Engineer: The target is FBQ74_04135, a UPF0102 protein from Salinimonas. Our 63-residue minibinder is modelled against a helix near its N terminus and the neighbouring strand residues.

The target sequence, possibly one domain of the protein, is: MSRLAGQQAEDKAESYLLAQGLKTEARNFQTRYGELDIVMRDGQTWVCVEVKARRSSSHGVASEFVTASKYRKLQTCFEQFLLAHGLNPNHTSMRLDVVALDNQNLQWIKNIAG

The starting binder is: ESLLERIARHIRAGGSPEEAARAIRRLGPEYAEELKRLARSDIPDPELRRAVVQVYQFYIFNR

Predicted starting complex, target first:
Amino acid sequence: MSRLAGQQAEDKAESYLLAQGLKTEARNFQTRYGELDIVMRDGQTWVCVEVKARRSSSHGVASEFVTASKYRKLQTCFEQFLLAHGLNPNHTSMRLDVVALDNQNLQWIKNIAG
Amino acid sequence: ESLLERIARHIRAGGSPEEAARAIRRLGPEYAEELKRLARSDIPDPELRRAVVQVYQFYIFNR
Repeated sequence: MSRLAGQQAEDKAESYLLAQGLKTEARNFQTRYGELDIVMRDGQTWVCVEVKARRSSSHGVASEFVTASKYRKLQTCFEQFLLAHGLNPNHTSMRLDVVALDNQNLQWIKNIAG
Repeated sequence: ESLLERIARHIRAGGSPEEAARAIRRLGPEYAEELKRLARSDIPDPELRRAVVQVYQFYIFNR
């Protein structure tokens, strides 16, 4: 996916989640462990949103978007984000979501377990 | 008049968020970044906040 197309997919995901009542806290937070696409708040819960662009309308199973290894890296990166924002990850409600997009559909998969 | 004030006036007059998004697009592409900033902002009026984020969603999805 081109850089512009990736930014457009993230903009679409963000706009959808804002309309669902979430609030944006950050975009594209980087560490040596990886990058968080979007960080949002859903009430008191901090949400890391992974954005995936699909080539076609395929079945959206969470394991197809985030492997166990990727999940661990995202979790580590997300904890570092929380620490950088003055939050204790052990006392902060956290969640990892996926938004999968193609030309016709948006799928929001909440609270993936890895 | 700010973009937020224009959106507020449109909504109070019974206009839809989709109509507002189309009007903003006709104003020019430079307003996209301002609309994004508004959609992320802490707008005190909950009805206006919902309207602004809906305007932004229509704007982004109908590029």

Analyst: The structures and the shifts in binding all come from computation, and no experiment confirms them. At the start, the binder's fourth helix lies along target D11, K12, S15 and L18. Binder K36 and R63 form salt bridges with target D11, binder R40 with target E14, and binder D42 with target K23.

Engineer: In that fourth helix, Q57 rests on target S15 and F61 on target K12. What about Q to K at position 57 with F to Q at position 61?

Analyst: That mutant is far less likely to bind, by the model, and has no reliable placement. Losing the ring or adding positive charge near target K12 could be responsible.

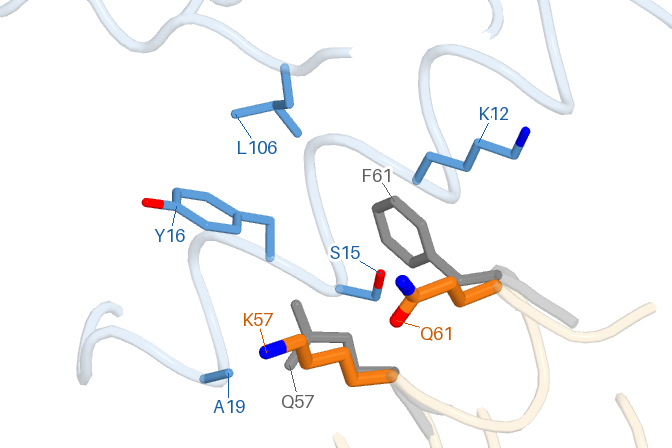
Q to K at position 57 and F to Q at position 61 are overlaid on the earlier pose near target K12 and S15, with old side chains gray, new ones orange and target residues blue. Here and below, any dashes link polar atoms that lie close in one sampled model; only those that persist from model to model count as bonds in the text.

Engineer: The binder's terminal R63 pairs with target D11. What does R to P at position 63 do?

Analyst: Predicted binding is about the same, so the starting design remains the current lead. Proline makes no lasting contact, suggesting that this salt bridge is dispensable.

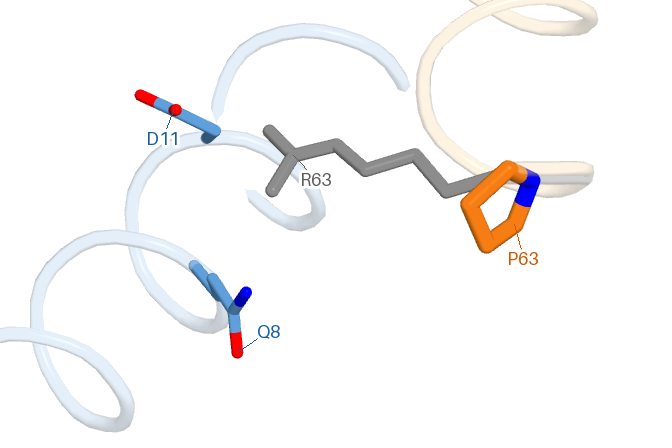
R to P at position 63 is shown near target Q8 and D11.

Engineer: Binder V53 sits against target L18, and Q57 against target S15. How about V to I at position 53 with Q to I at position 57?

Analyst: The pair is predicted to bind far more weakly, with no dependable pose. Isoleucine's branched bulk may fit poorly between the helices, though neither change is tested alone.

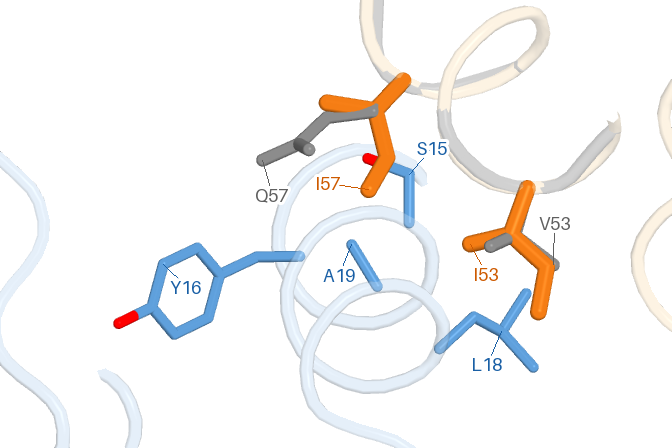
V to I at position 53 and Q to I at position 57 are overlaid on the earlier pose near target S15 and L18.

Engineer: Binder K36 pairs with target D11, while I60 touches target D11, K12 and S15. What follows from K to F at position 36 with I to E at position 60?

Analyst: By the model, this mutant is less likely to bind. It sits elsewhere, with F36 on target T76, Q80 and L83, and E60 grazing target R32 and Q80. Removing a positive charge and adding a negative one beside target D11 plausibly disfavors the original site.

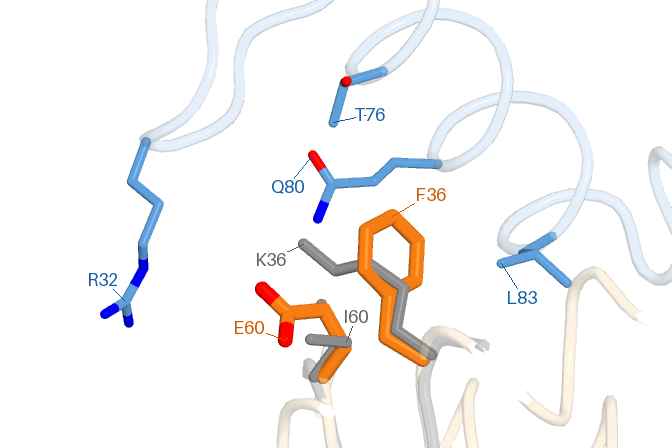
K to F at position 36 and I to E at position 60 appear near target R32, T76, Q80 and L83, with the old binder overlaid on the new pose.

Engineer: In the third helix, binder R40 pairs with target E14 but lies near the like-charged target R27. And R to S at position 40?

Analyst: Much weaker binding is predicted, and the pose becomes uncertain. Serine is short and neutral, so losing the salt bridge probably outweighs any relief from repulsion.

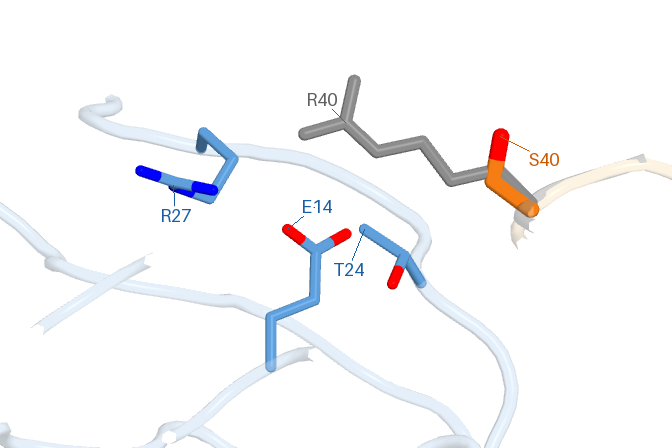
R to S at position 40 is overlaid on the earlier pose near target E14, T24 and R27.

Engineer: What about F to L at position 61, replacing the ring that lies on target K12?

Analyst: The model makes it far less likely to bind and finds no convincing placement. Leucine is also hydrophobic, so ring shape or size seems to matter here.

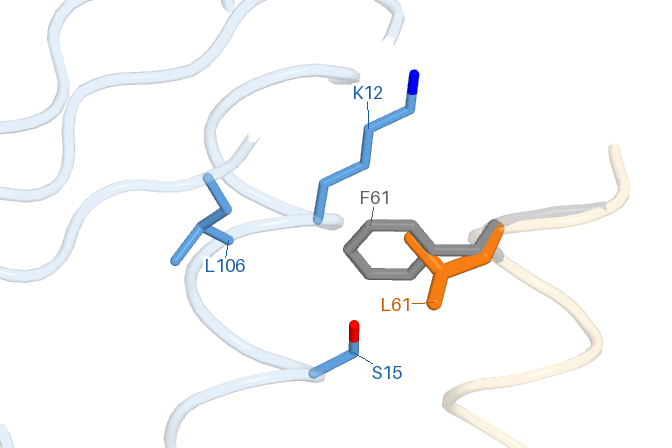
F to L at position 61 is shown with target K12, S15 and L106.

Engineer: Binder A39, in the third helix, only brushes target L18. How does A to L at position 39 fare?

Analyst: It is predicted to bind much more weakly. There is no trustworthy pose to inspect, but a larger side chain may crowd the interface or the binder's own helices.

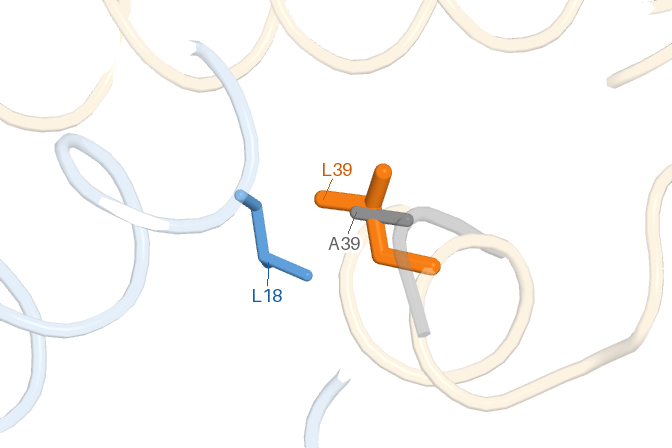
A to L at position 39 is overlaid on the earlier pose beside target L18.

Engineer: Binder R49, in the fourth helix, just reaches target K23. What about R to W at position 49?

Analyst: Weaker binding is predicted, so the starting design stays the current lead. Tryptophan lies against target G21 and K23, and those added contacts do not explain the decline.

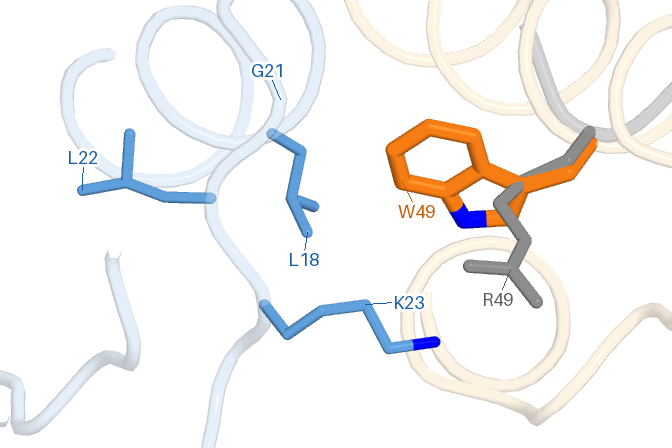
R to W at position 49 is shown with target G21 and K23.

Engineer: Take Q to M at position 57 with F to W at position 61, where the old residues touch target S15 and K12 respectively.

Analyst: This mutant is predicted to bind more tightly and becomes the current lead. M57 spreads across target S15, Y16 and A19. W61 contacts target K12 and L106, with hydrogen bonds to the target's K12 backbone and S15. Tryptophan's broad ring and NH group probably suit this partly polar patch, although the pair alone cannot show which change matters.

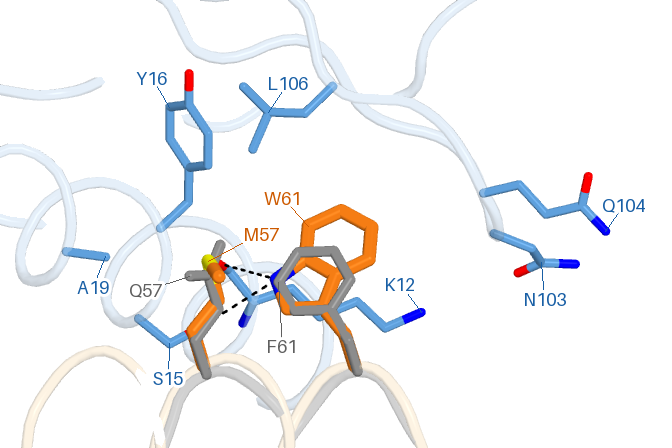
Q to M at position 57 and F to W at position 61 are shown with target K12, S15, Y16, A19 and L106.

Engineer: In this lead, binder loop residues P44 and R63 have no persistent target contact. What about P to D at position 44 with R to Q at position 63?

Analyst: It is about as likely to bind, by the model, and neither change is kept. Neither new residue engages the target, and binder R49 loses contact with target K23 at little apparent cost.

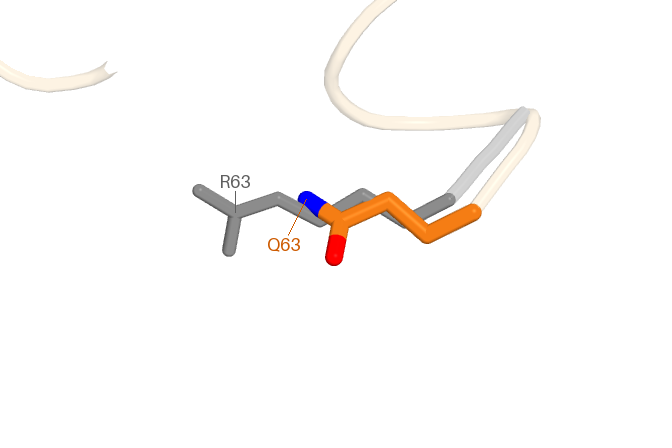
R to Q at position 63 is shown, with no target residue close enough to draw.

Engineer: Binder I60 lies against target D11, K12 and S15. What happens with I to V at position 60?

Analyst: Tighter binding is predicted, and valine joins the current lead. It keeps target D11 and K12 but gives up S15. Binder R40 gains contact with target T24, and binder Y56 a hydrogen bond to target E14, while binder R49 and M57 lose target K23 and Y16 respectively. The smaller side chain may let the helix settle more favorably.

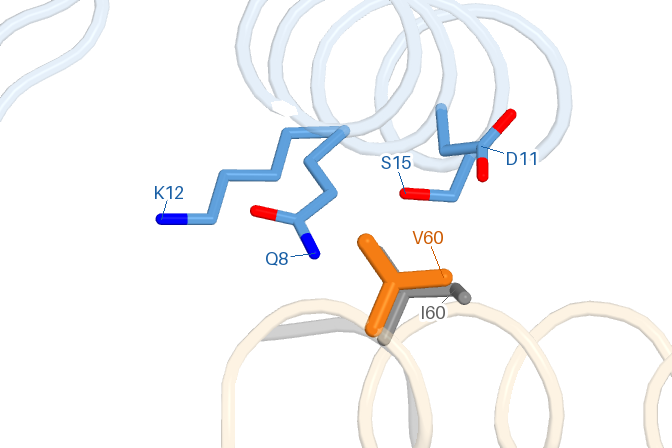
I to V at position 60 is shown with target D11, K12 and S15.

Engineer: Binder W61 touches target K12 and L106 and hydrogen-bonds to the target helix. How about W to Q at position 61?

Analyst: That is far less likely to bind, by the model. Glutamine holds no stable contact, and binder Y56 loses its hydrogen bond to target E14. Binder R63 regains target D11, while binder K36 nears the like-charged target R27. A polar group without the ring appears insufficient.

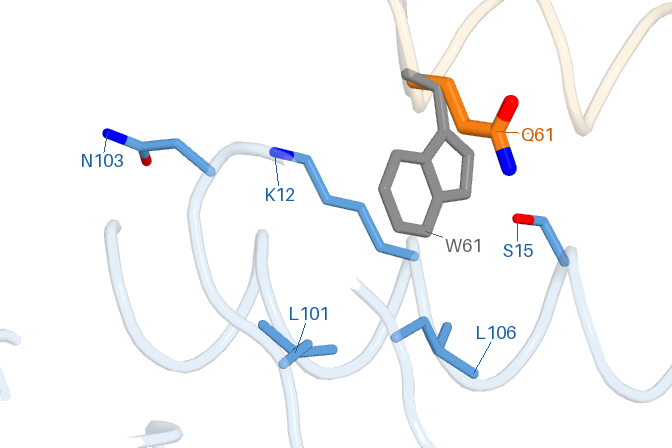
W to Q at position 61 is shown with target K12, S15 and L106.

Engineer: And W to F at position 61, starting from those same tryptophan contacts?

Analyst: The mutant is predicted to bind far more weakly. Phenylalanine keeps only its packing on target K12, and binder R40 and Y56 lose their recent gains. This reversal isolates tryptophan, supporting its role in the earlier paired improvement.

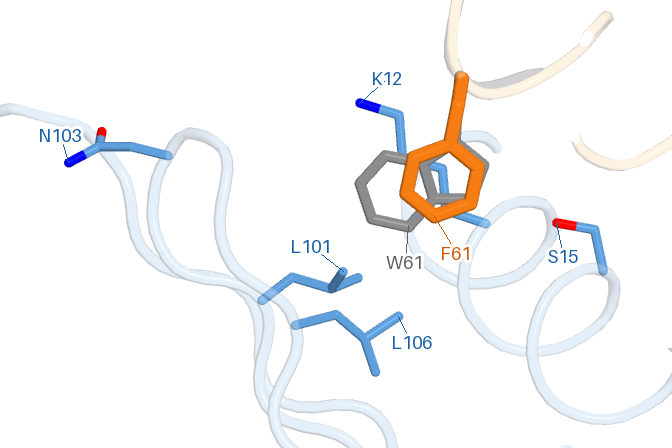
W to F at position 61 is shown with target K12, S15 and L106.

Engineer: Binder V60 touches target D11 and K12. What does V to Y at position 60 give?

Analyst: Predicted binding is much weaker. Tyrosine touches the same residues, and binder K36 and Y56 even gain contacts with target D11, so the contacts offer no explanation. Limited room would fit valine's advantage over both isoleucine and tyrosine.

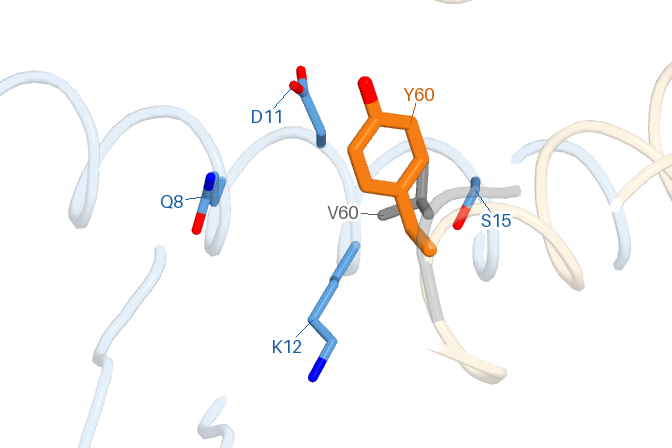
V to Y at position 60 is shown with target D11 and K12.

Engineer: Binder K36 has its salt bridge to target D11. What about K to P at position 36?

Analyst: By the model, binding becomes far less likely. Proline makes no lasting target contact and may also distort the third helix, so the lost charge need not be the whole cause.

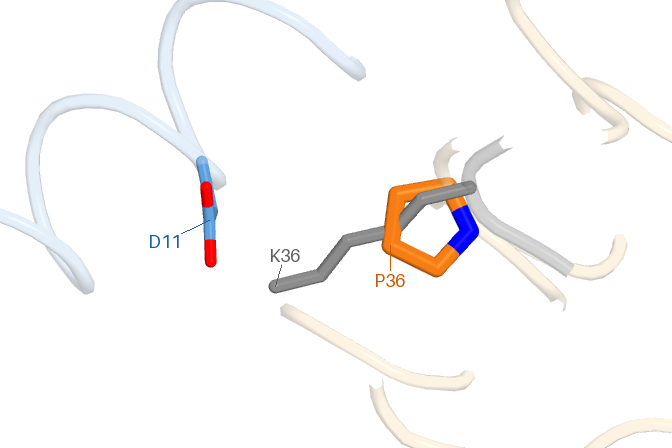
K to P at position 36 is shown beside target D11.

Engineer: Binder M57 now rests on target S15. How does M to A at position 57 compare?

Analyst: Predicted binding is essentially unchanged, and the current lead keeps methionine. Alanine scarcely reaches target S15, and binder W61 loses its hydrogen bond to the target K12 backbone. Neither that bond nor the long side chain seems essential.

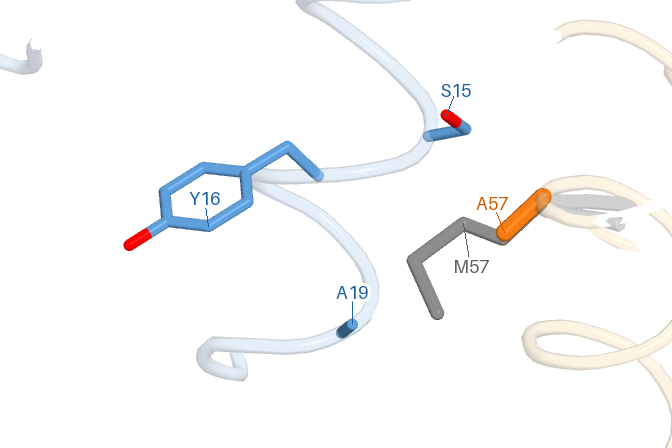
M to A at position 57 is shown with target S15, Y16 and A19.

Engineer: Binder F58, in the fourth helix, has no consistent target contact. What about F to Q at position 58?

Analyst: It is predicted to bind more tightly and becomes the current lead. Glutamine also stays off the target, but binder M57 regains target Y16. The effect is presumably indirect, perhaps through how the helix sits.

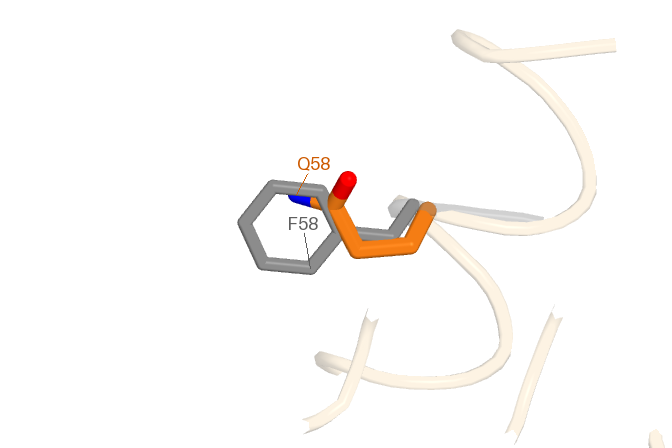
F to Q at position 58 is shown, with no target residue near enough to draw.

Engineer: Binder W61 now touches target K12, L101 and L106, with its hydrogen bonds intact. What comes of W to H at position 61?

Analyst: Far weaker binding is predicted. Histidine keeps contact with target K12 and the hydrogen bond to target S15, but loses the leucines and the backbone bond. Binder M57 also loses target Y16. The smaller ring probably cannot span the patch.

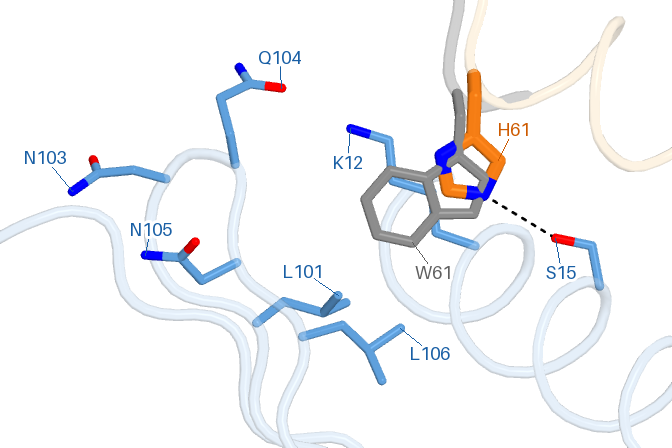
W to H at position 61 is shown with target K12, S15, L101 and L106.

Engineer: Which design is best overall?

Analyst: The current lead, which is predicted to bind far more tightly than the start and has a confidently modelled interface. It carries Q to M at position 57, F to Q at position 58, I to V at position 60 and F to W at position 61.

Its sequence is: ESLLERIARHIRAGGSPEEAARAIRRLGPEYAEELKRLARSDIPDPELRRAVVQVYMQYVWNR

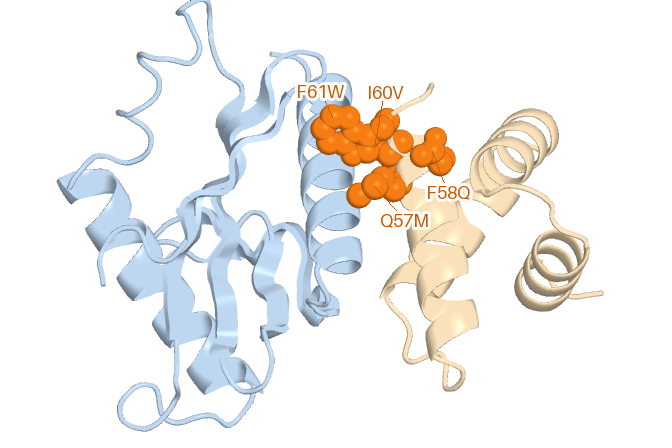
The final complex is shown with the target pale blue, the binder pale orange and side chains that differ from the start as orange spheres.

Engineer: What does this target want from a binder?

Analyst: The predictions favor tryptophan at position 61 most clearly, with a ring that covers target K12, reaches target L101 and L106, and hydrogen-bonds to target S15. They prefer small, hydrophobic valine at position 60 and glutamine over phenylalanine at position 58, while position 57 accepts methionine or alanine. Binder V53 and Y56 cover target L18, though neither is tested alone.

Around that patch, they favor keeping complementary charges: binder K36 opposite target D11, and binder R40 opposite target E14. Binder D42 pairs with target K23 but is untested, and the terminal arginine looks optional. They argue against smaller residues at position 61, added bulk at positions 39 and 60, tryptophan at position 49 and proline at position 36.